# Side-chain replacements in a nanobody directed at a DUF2283 protein

The target was a small bacterial protein containing a DUF2283 domain, and the sequence used may represent only one domain of it. The site consisted of strands and adjoining loops, with acidic, basic and hydrophobic side chains. The binder was a 122-residue nanobody (VHH). All structures and binding effects described here were computed, and none was measured.

Target sequence: MNISYDKQADAMYIRFQEDKVEKTIKIQEGIIIDINSNGNLLGIELLDVSLKMPLESLSHIGFDFPIEKHKTLTSA

Starting nanobody: QVQLQESGGGSVQAGGSLTLSCAASGYTISHYNNGWFRQAPGKENEGVAAIRRYDGKTTYADSVKGRFTISRDNAKDTVYLRMNSLKPEDTAIYYCASGRGYGLKTFSNDYWGQGTQVTVSS

Predicted structure:
Amino acid sequence: MNISYDKQADAMYIRFQEDKVEKTIKIQEGIIIDINSNGNLLGIELLDVSLKMPLESLSHIGFDFPIEKHKTLTSA
Amino acid sequence: QVQLQESGGGSVQAGGSLTLSCAASGYTISHYNNGWFRQAPGKENEGVAAIRRYDGKTTYADSVKGRFTISRDNAKDTVYLRMNSLKPEDTAIYYCASGRGYGLKTFSNDYWGQGTQVTVSS
């Protein structure tokens, strides 16, 4: 997952995965979701971010994953 | 399958005008934000202009404001950059790009063209 912010454009993008956009949905002004051909979430675009939240809140990100981590067969 | 192809580059005298075109194929251009970027010899790639999907809002680099205009024709899957009052410092390879992110940063973009040379002589 990658989160990026362009200060000059005042736009944020949250990237969940890389794929071709099949459908883009404007939920409301400045909130857009991107969906692939399988119906899976590719990302979320936030526009006019400074009008929606204090930019200082972008300096801290917390993740709470209550699901217990399990060892997988994948190697690094 | 996904392609962006720039055209309209060339040489012009300072104070002149050029219009760049970017034809998209293999995807629906209106699903993406679009932008123009440039790289001058010995300099880093910089965002020049961007146009937002849905409402067509635009953002420009300070160095080109009032001189350059980005536009988009969704029916032709084509993005344009009209450049007026050209200066020698505008000399660069110009790239068009499409991205899920809006802005002037390279990380906003998913697809890139191969570039077209613009040369402005004094």
């Amino acid at each position: 997952m990658n989160i990026s912010y362009d200060k000059q454009a005042d736009a944020m993008y949250i990237r969940f995965q890389e794929d071709k956009v099949e459908k883009t949905i404007k939920i409301q002004e400045g909130i857009i979701i991107d969906i692939n051909s399988n119906g899976n979430l590719l990302g979320i675009e936030l526009l006019d971010v400074s009008l929606k939240m204090p930019l200082e809140s972008l300096s801290h990100i917390g993740f709470d994953f209550p699901i217990e981590k399990h060892k997988t067969l994948t190697s690094a | 399958q996904v392609q962006l192809q720039e055209s309209g580059g060339g040489s012009v005298q300072a104070g002149g005008s050029l219009t760049l075109s970017c034809a998209a194929s293999g995807y629906t251009i209106s699903h993406y934000n679009n932008g123009w970027f440039r790289q001058a010899p010995g300099k880093e790639n910089e965002g020049v202009a961007a146009i937002r999907r849905y409402d067509g809002k635009t953002t420009y680099a300070d160095s080109v404001k009032g001189r350059f205009t980005i536009s988009r024709d969704n029916a032709k899957d084509t993005v344009y950059l009209r450049m007026n009052s050209l200066k020698p410092e505008d000399t660069a390879i110009y790239y068009c790009a499409s991205g899920r992110g809006y802005g002037l940063k390279t990380f906003s973009n998913d697809y890139w063209g191969q570039g077209t040379q613009v040369t402005v002589s004094s």

Residues are numbered sequentially along each chain, without an antibody numbering scheme. Each mutant was made from, and compared with, the working design, meaning the best design up to that point.

## 1. T59I and G103V

Applied to the starting design, T59I and G103V were predicted to disfavor binding. Thr59 in CDR2 had rested against target Gln8, while Gly103 in CDR3 had grazed target Asp6 and Ala9. Branched valine may have crowded the loop, but the mutant could not be placed reliably, and the starting design was retained.

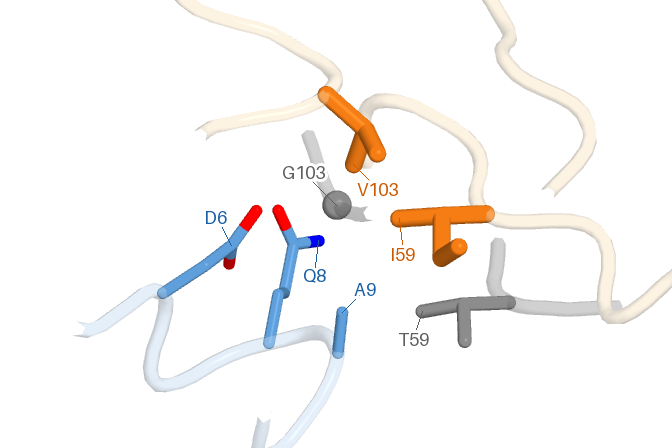
T59I and G103V near target Asp6, Gln8 and Ala9, with old side chains gray, new ones orange and target residues blue. Dashes in these pictures mark polar contacts in a single prediction; the description keeps to bonds found in a majority of the models.

## 2. G103D and F107Y

The G103D/F107Y mutant was predicted to be a far worse binder than the working design. Phe107 in CDR3 had lain against target Ser4. No dependable pose emerged, although aspartate at 103 could have been repelled by target Asp6.

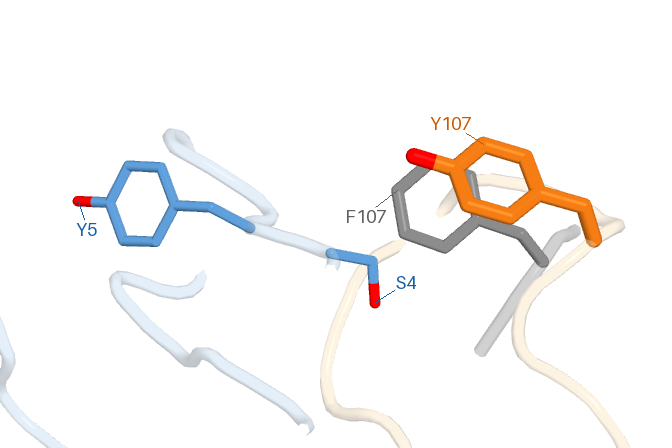
F107Y, overlaid on the earlier pose, with target Ser4 and Tyr5.

## 3. R52F and S108N

For R52F with S108N, the predicted direction of binding was downward. Arg52 in CDR2 had contacted target Leu47 and formed a salt bridge with Asp48, whereas Ser108 in CDR3 had only brushed target Arg15. Phenylalanine could not supply that charge pairing, though the uncertain pose left the cause open.

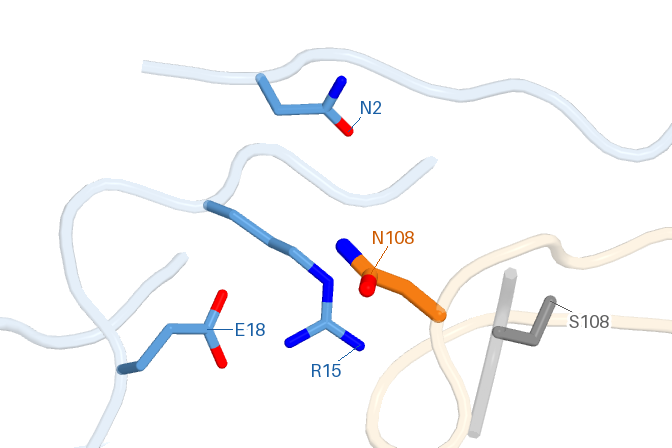
S108N, overlaid on the earlier pose, with target Asn2, Arg15 and Glu18.

## 4. H31I and L104T

Introducing H31I and L104T disfavored modelled binding. In CDR1, residue 31 shifted its contact from target Thr24 to Val21. In CDR3, Thr104 kept the backbone hydrogen bond to target Asp6 but lost leucine's packing against Gln8. Hydrogen bonds from binder Arg53 and Tyr54 to target Thr24, and from binder Lys105 to target Asp6, also disappeared, suggesting a wider loosening.

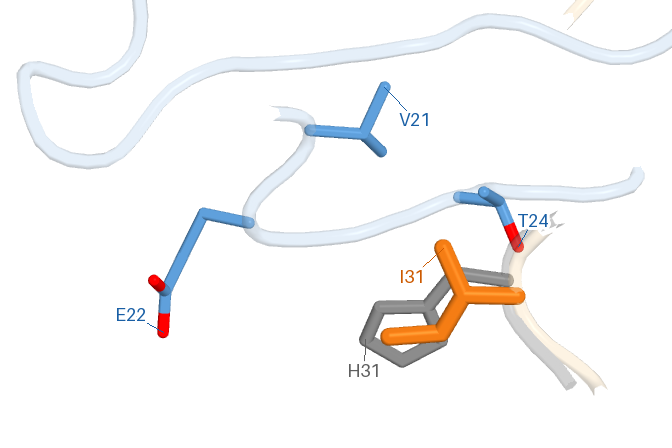
H31I with target Val21, Glu22 and Thr24.

## 5. G101W and F107L

The G101W/F107L mutant was computed to bind less well than the working design. Gly101 in CDR3 had scarcely reached target Tyr13 and Glu45. Tryptophan spread across target Ser4, Tyr5, Asp6, Ala11 and Tyr13 and hydrogen-bonded to the Ala11 backbone. Leu107, however, lost the contact with target Ser4, and several CDR2 contacts lapsed. These losses may have outweighed the added packing.

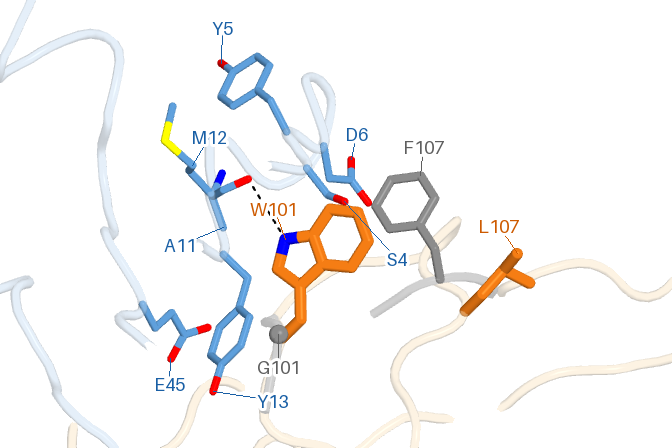
G101W and F107L with target Ser4, Tyr5, Asp6, Ala11, Tyr13 and Glu45.

## 6. K57R and D110I

With K57R and D110I, predicted binding fell sharply. Lys57 in CDR2 had paired with target Asp48, and Asp110 in CDR3 with target Arg15, despite lying near the like-charged Glu18. Arginine preserved its position's charge while isoleucine did not, making D110I the likelier cause, but no reliable pose was available to check this.

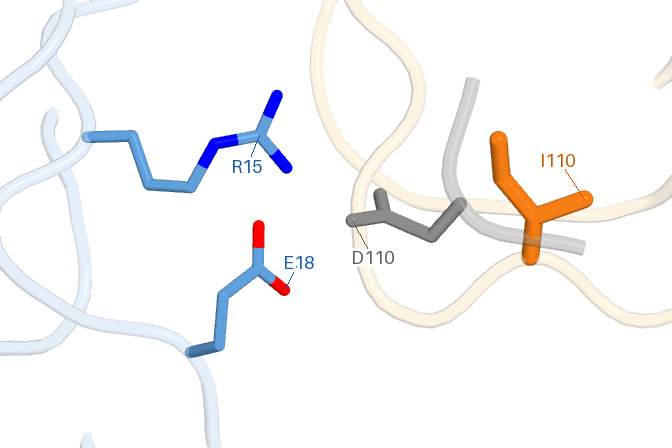
D110I with target Arg15 and Glu18.

## 7. Y32T and R52Y

Together, Y32T and R52Y were predicted to disfavor binding. Tyr32 in CDR1 had packed against target Val21 and hydrogen-bonded to its backbone. Threonine was probably too short to do the same, and Tyr52 lacked the charge to pair with target Asp48. The mutant's placement was uncertain.

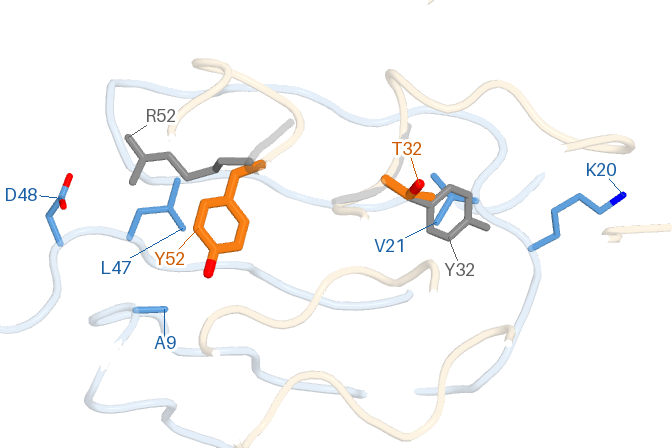
R52Y and Y32T, overlaid on the earlier pose, with target Lys20, Val21, Leu47 and Asp48.

## 8. K57G and L104N

The K57G/L104N mutant was expected to be a poorer binder than the working design. Glycine removed the side chain that had paired with target Asp48, and asparagine offered less nonpolar surface to target Gln8. Without a trustworthy pose, these effects remained conjectural.

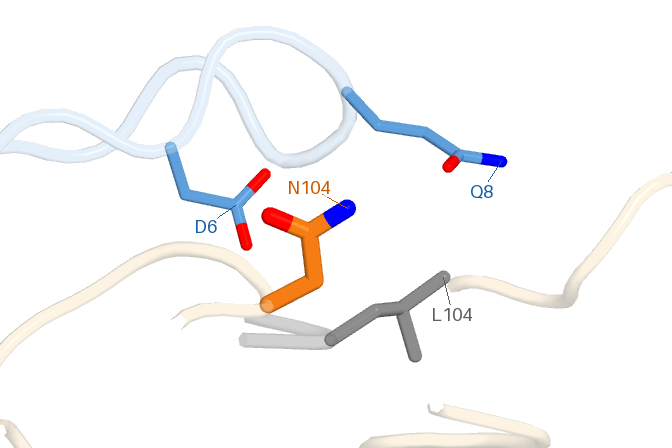
L104N, overlaid on the earlier pose, with target Asp6 and Gln8.

## 9. R53F and D110M

For R53F with D110M, computed binding moved steeply downward. Arg53 in CDR2 had formed salt bridges with target Asp34 and Glu45 and a hydrogen bond with Thr24. Both replacements exchanged a paired charge for a nonpolar group, a plausible cost, although the mutant adopted no convincing pose.

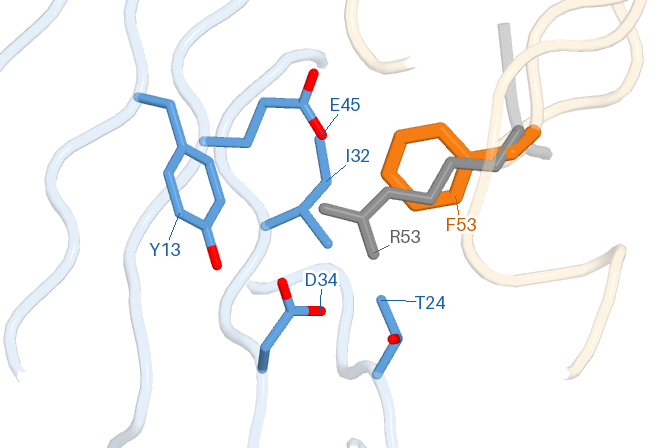
R53F with target Tyr13, Thr24, Ile32, Asp34 and Glu45.

## 10. Y54S and R100F

Applied to the working design, Y54S and R100F disfavored predicted binding. Tyr54 in CDR2 had hydrogen-bonded to target Thr24 and rested on Lys26 and Ile32. Arg100 in CDR3 had lain against target Tyr13, Val21 and Asp34, paired with Glu18 and bonded to the backbones of Gln17 and Leu42. Serine gave up aromatic surface and phenylalanine gave up charge and hydrogen bonding, but the pose was unresolved.

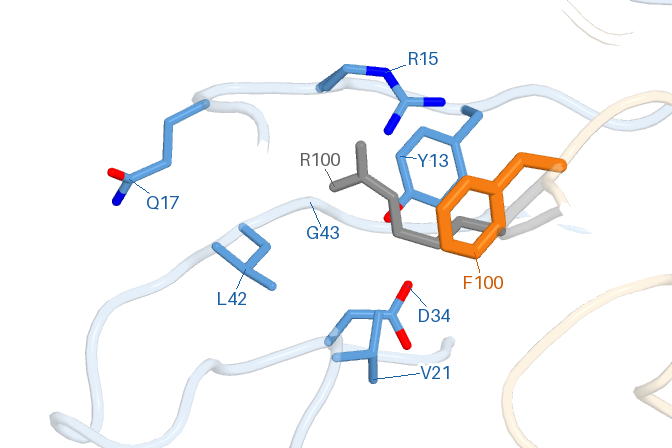
R100F with target Tyr13, Arg15, Gln17, Val21, Asp34 and Leu42.

## 11. N33S and G103A

The N33S/G103A mutant was modelled as a much worse binder, with no reliable placement. Asn33 in CDR1 had hydrogen-bonded to target Glu45, which the shorter serine might not reach. Valine, aspartate and alanine at 103 had now each accompanied a predicted loss, suggesting a need for glycine's small size or flexibility, although none was tested alone.

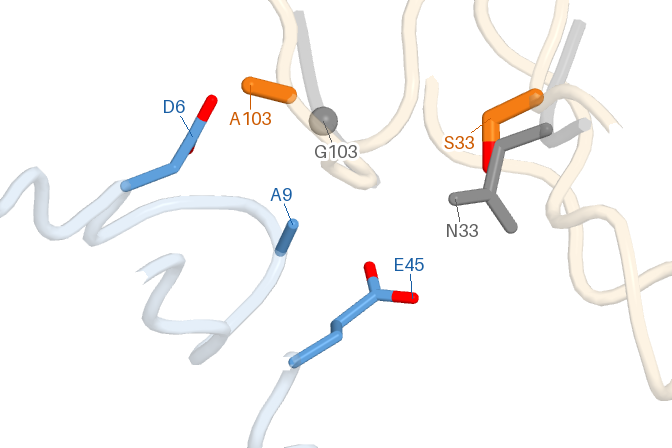
G103A and N33S with target Asp6, Ala9 and Glu45.

## 12. R52N and Y102H

With R52N and Y102H, expected binding dropped substantially. Tyr102 in CDR3 had contacted target Ala9, Ala11 and Leu47, and its backbone had bonded to Glu45. The smaller, more polar histidine may have suited this nonpolar patch poorly, while Asn52 could not form a salt bridge with target Asp48. The pose was again indeterminate.

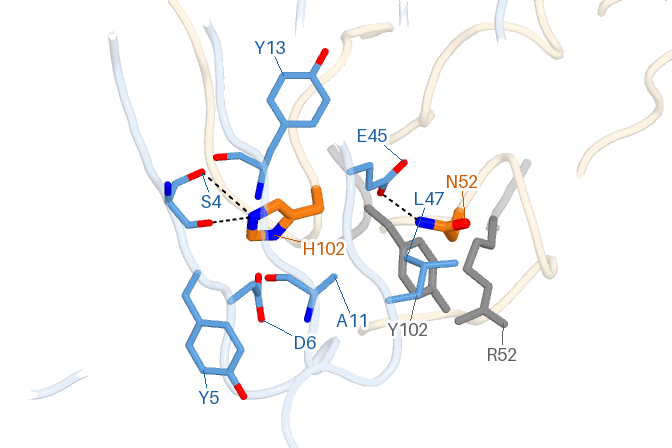
Y102H and R52N with target Asp6, Ala11, Tyr13, Glu45 and Leu47.

## 13. H31N

H31N alone was predicted to favor binding, and this mutant became the working design. Asparagine packed against target Thr24, as histidine had, so the contacts did not explain the gain. A compact amide may simply have fitted this polar edge better.

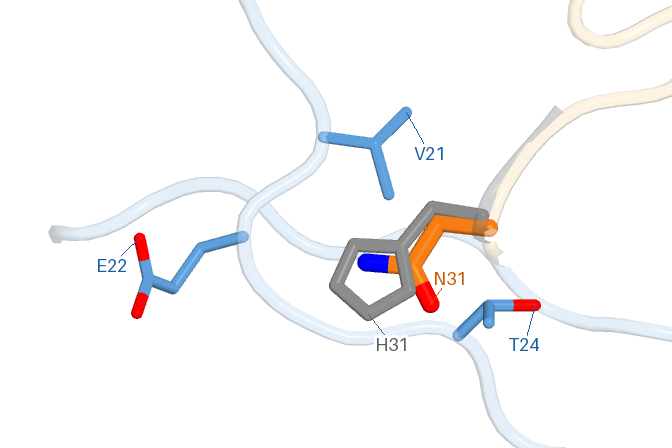
H31N with target Val21, Glu22 and Thr24.

## 14. K57R and R100K

The K57R/R100K mutant was predicted to bind less well than the working design. Arg57 retained the salt bridge with target Asp48. Lys100 kept its packing but exchanged arginine's links to target Gln17, Glu18 and Leu42 for a hydrogen bond to the Asp19 backbone. Hydrogen bonds from binder Arg53 to target Thr24 and binder Ser108 to target Arg15 were also lost. Neither replacement could be singled out, and both were set aside.

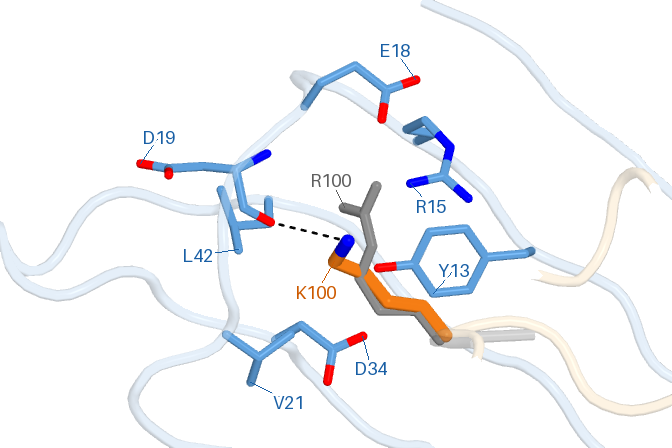
R100K with target Tyr13, Arg15, Glu18, Asp19, Val21 and Asp34.

## 15. G26W and G101I

For G26W with G101I, the predicted change in binding was strongly downward. The backbone of Gly26 in CDR1 had hydrogen-bonded to target Lys20. Tryptophan might have distorted that loop, or β-branched isoleucine might have fitted poorly beside target Tyr13. No credible pose distinguished these possibilities.

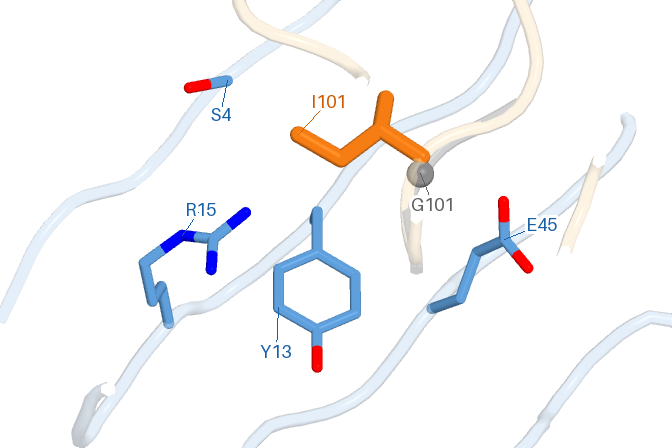
G101I with target Ser4, Tyr13, Arg15 and Glu45.

## 16. R100K and G101L

Introducing R100K and G101L favored modelled binding, and both were carried forward. Lys100 again bonded to the target Asp19 backbone. Leu101 packed against target Ser4, Ala11, Met12 and Tyr13, where glycine had offered almost nothing. Binder Tyr27 and Asn31 gained contacts with target Lys20 and Val21, respectively, while binder Arg52 and Lys57 lost their salt bridges with target Asp48. Leucine plausibly helped by covering the strand surface, although it was never tested alone and the tryptophan and isoleucine mutants suggested that bulk did not suffice.

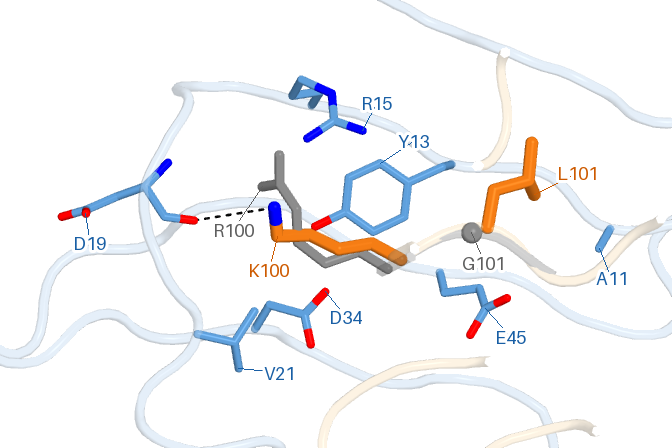
R100K and G101L with target Ala11, Tyr13, Asp19, Val21, Asp34 and Glu45.

## 17. R53H

The R53H mutant was computed to be a far worse binder than the working design. Histidine contacted target Thr24 and hydrogen-bonded to Glu45, but the salt bridges with Asp34 and Glu45 were gone. Binder Asn33 and Tyr102 also lost their hydrogen bonds to target Glu45. The long, charged arginine therefore appeared to organize the contacts around this acidic pair.

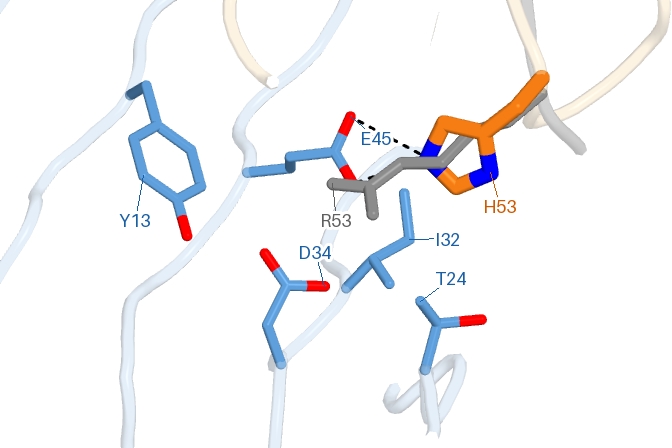
R53H with target Tyr13, Thr24, Ile32, Asp34 and Glu45.

## 18. L104R and N109Y

With L104R and N109Y, predicted binding rose, and both entered the working design. Arg104 hydrogen-bonded to target Gln8 in place of leucine's backbone bond to Asp6, perhaps using a reach that threonine and asparagine lacked. Position 109 in CDR3 made no persistent target contact before or after. Binder Arg53 gained packing against target Ile32, and binder Tyr54 gained hydrogen bonds to target Lys26 and Gly30. The replacements' individual contributions were unresolved.

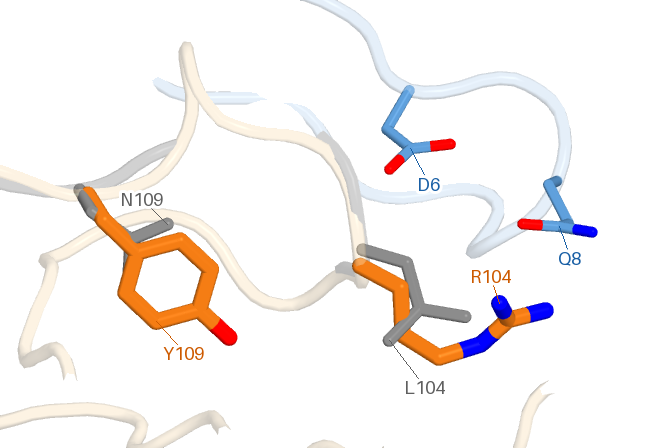
L104R and N109Y with target Asp6 and Gln8.

## 19. Y54S

Y54S alone was predicted to be roughly binding-neutral and was not adopted. Tyrosine had covered target Lys26, Glu29, Gly30, Ile32 and Leu47, whereas serine only skimmed Ile32 and Leu47. The contacts did not explain why this loss cost so little. The result hinted that R100F had been the liability in mutant 10, although the backgrounds differed.

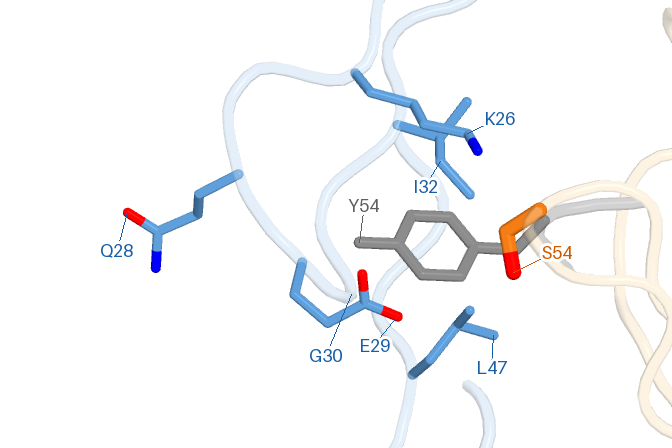
Y54S with target Lys26, Glu29, Gly30, Ile32 and Leu47.

## Final design and interface preferences

The best design was mutant 18, carrying H31N, R100K, G101L, L104R and N109Y. It was predicted to bind far better than the starting nanobody, with moderate confidence in the modelled interface.

Final nanobody: QVQLQESGGGSVQAGGSLTLSCAASGYTISNYNNGWFRQAPGKENEGVAAIRRYDGKTTYADSVKGRFTISRDNAKDTVYLRMNSLKPEDTAIYYCASGKLYGRKTFSYDYWGQGTQVTVSS

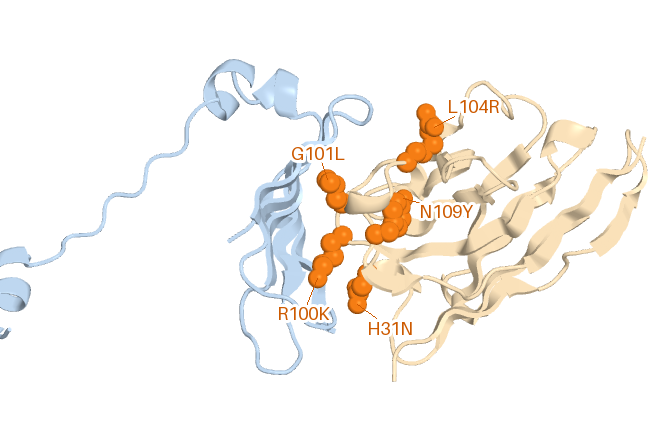
The final complex, with the target pale blue, the binder pale orange and side chains that differ from the start as orange spheres.

The predictions most clearly favored arginine at binder position 53, facing target Asp34 and Glu45, and asparagine over histidine at 31, beside target Thr24. Paired replacements gave weaker support for leucine at 101 over target Ala11 and Tyr13, a positive side chain at 100 near target Glu18, and a long hydrogen-bond donor at 104 reaching target Gln8. Binder Tyr54, despite its extensive contacts, appeared replaceable.

The predictions also favored retaining the binder's Gly26 and Gly103, the aromatic Tyr32, Tyr102 and Phe107, and the polar Asn33, Arg52, Lys57 and Asp110, although each was changed only alongside another replacement. On this computed evidence, the main changes to avoid were removing the charge at 53, making 100 or 110 nonpolar, and adding a side chain at 103.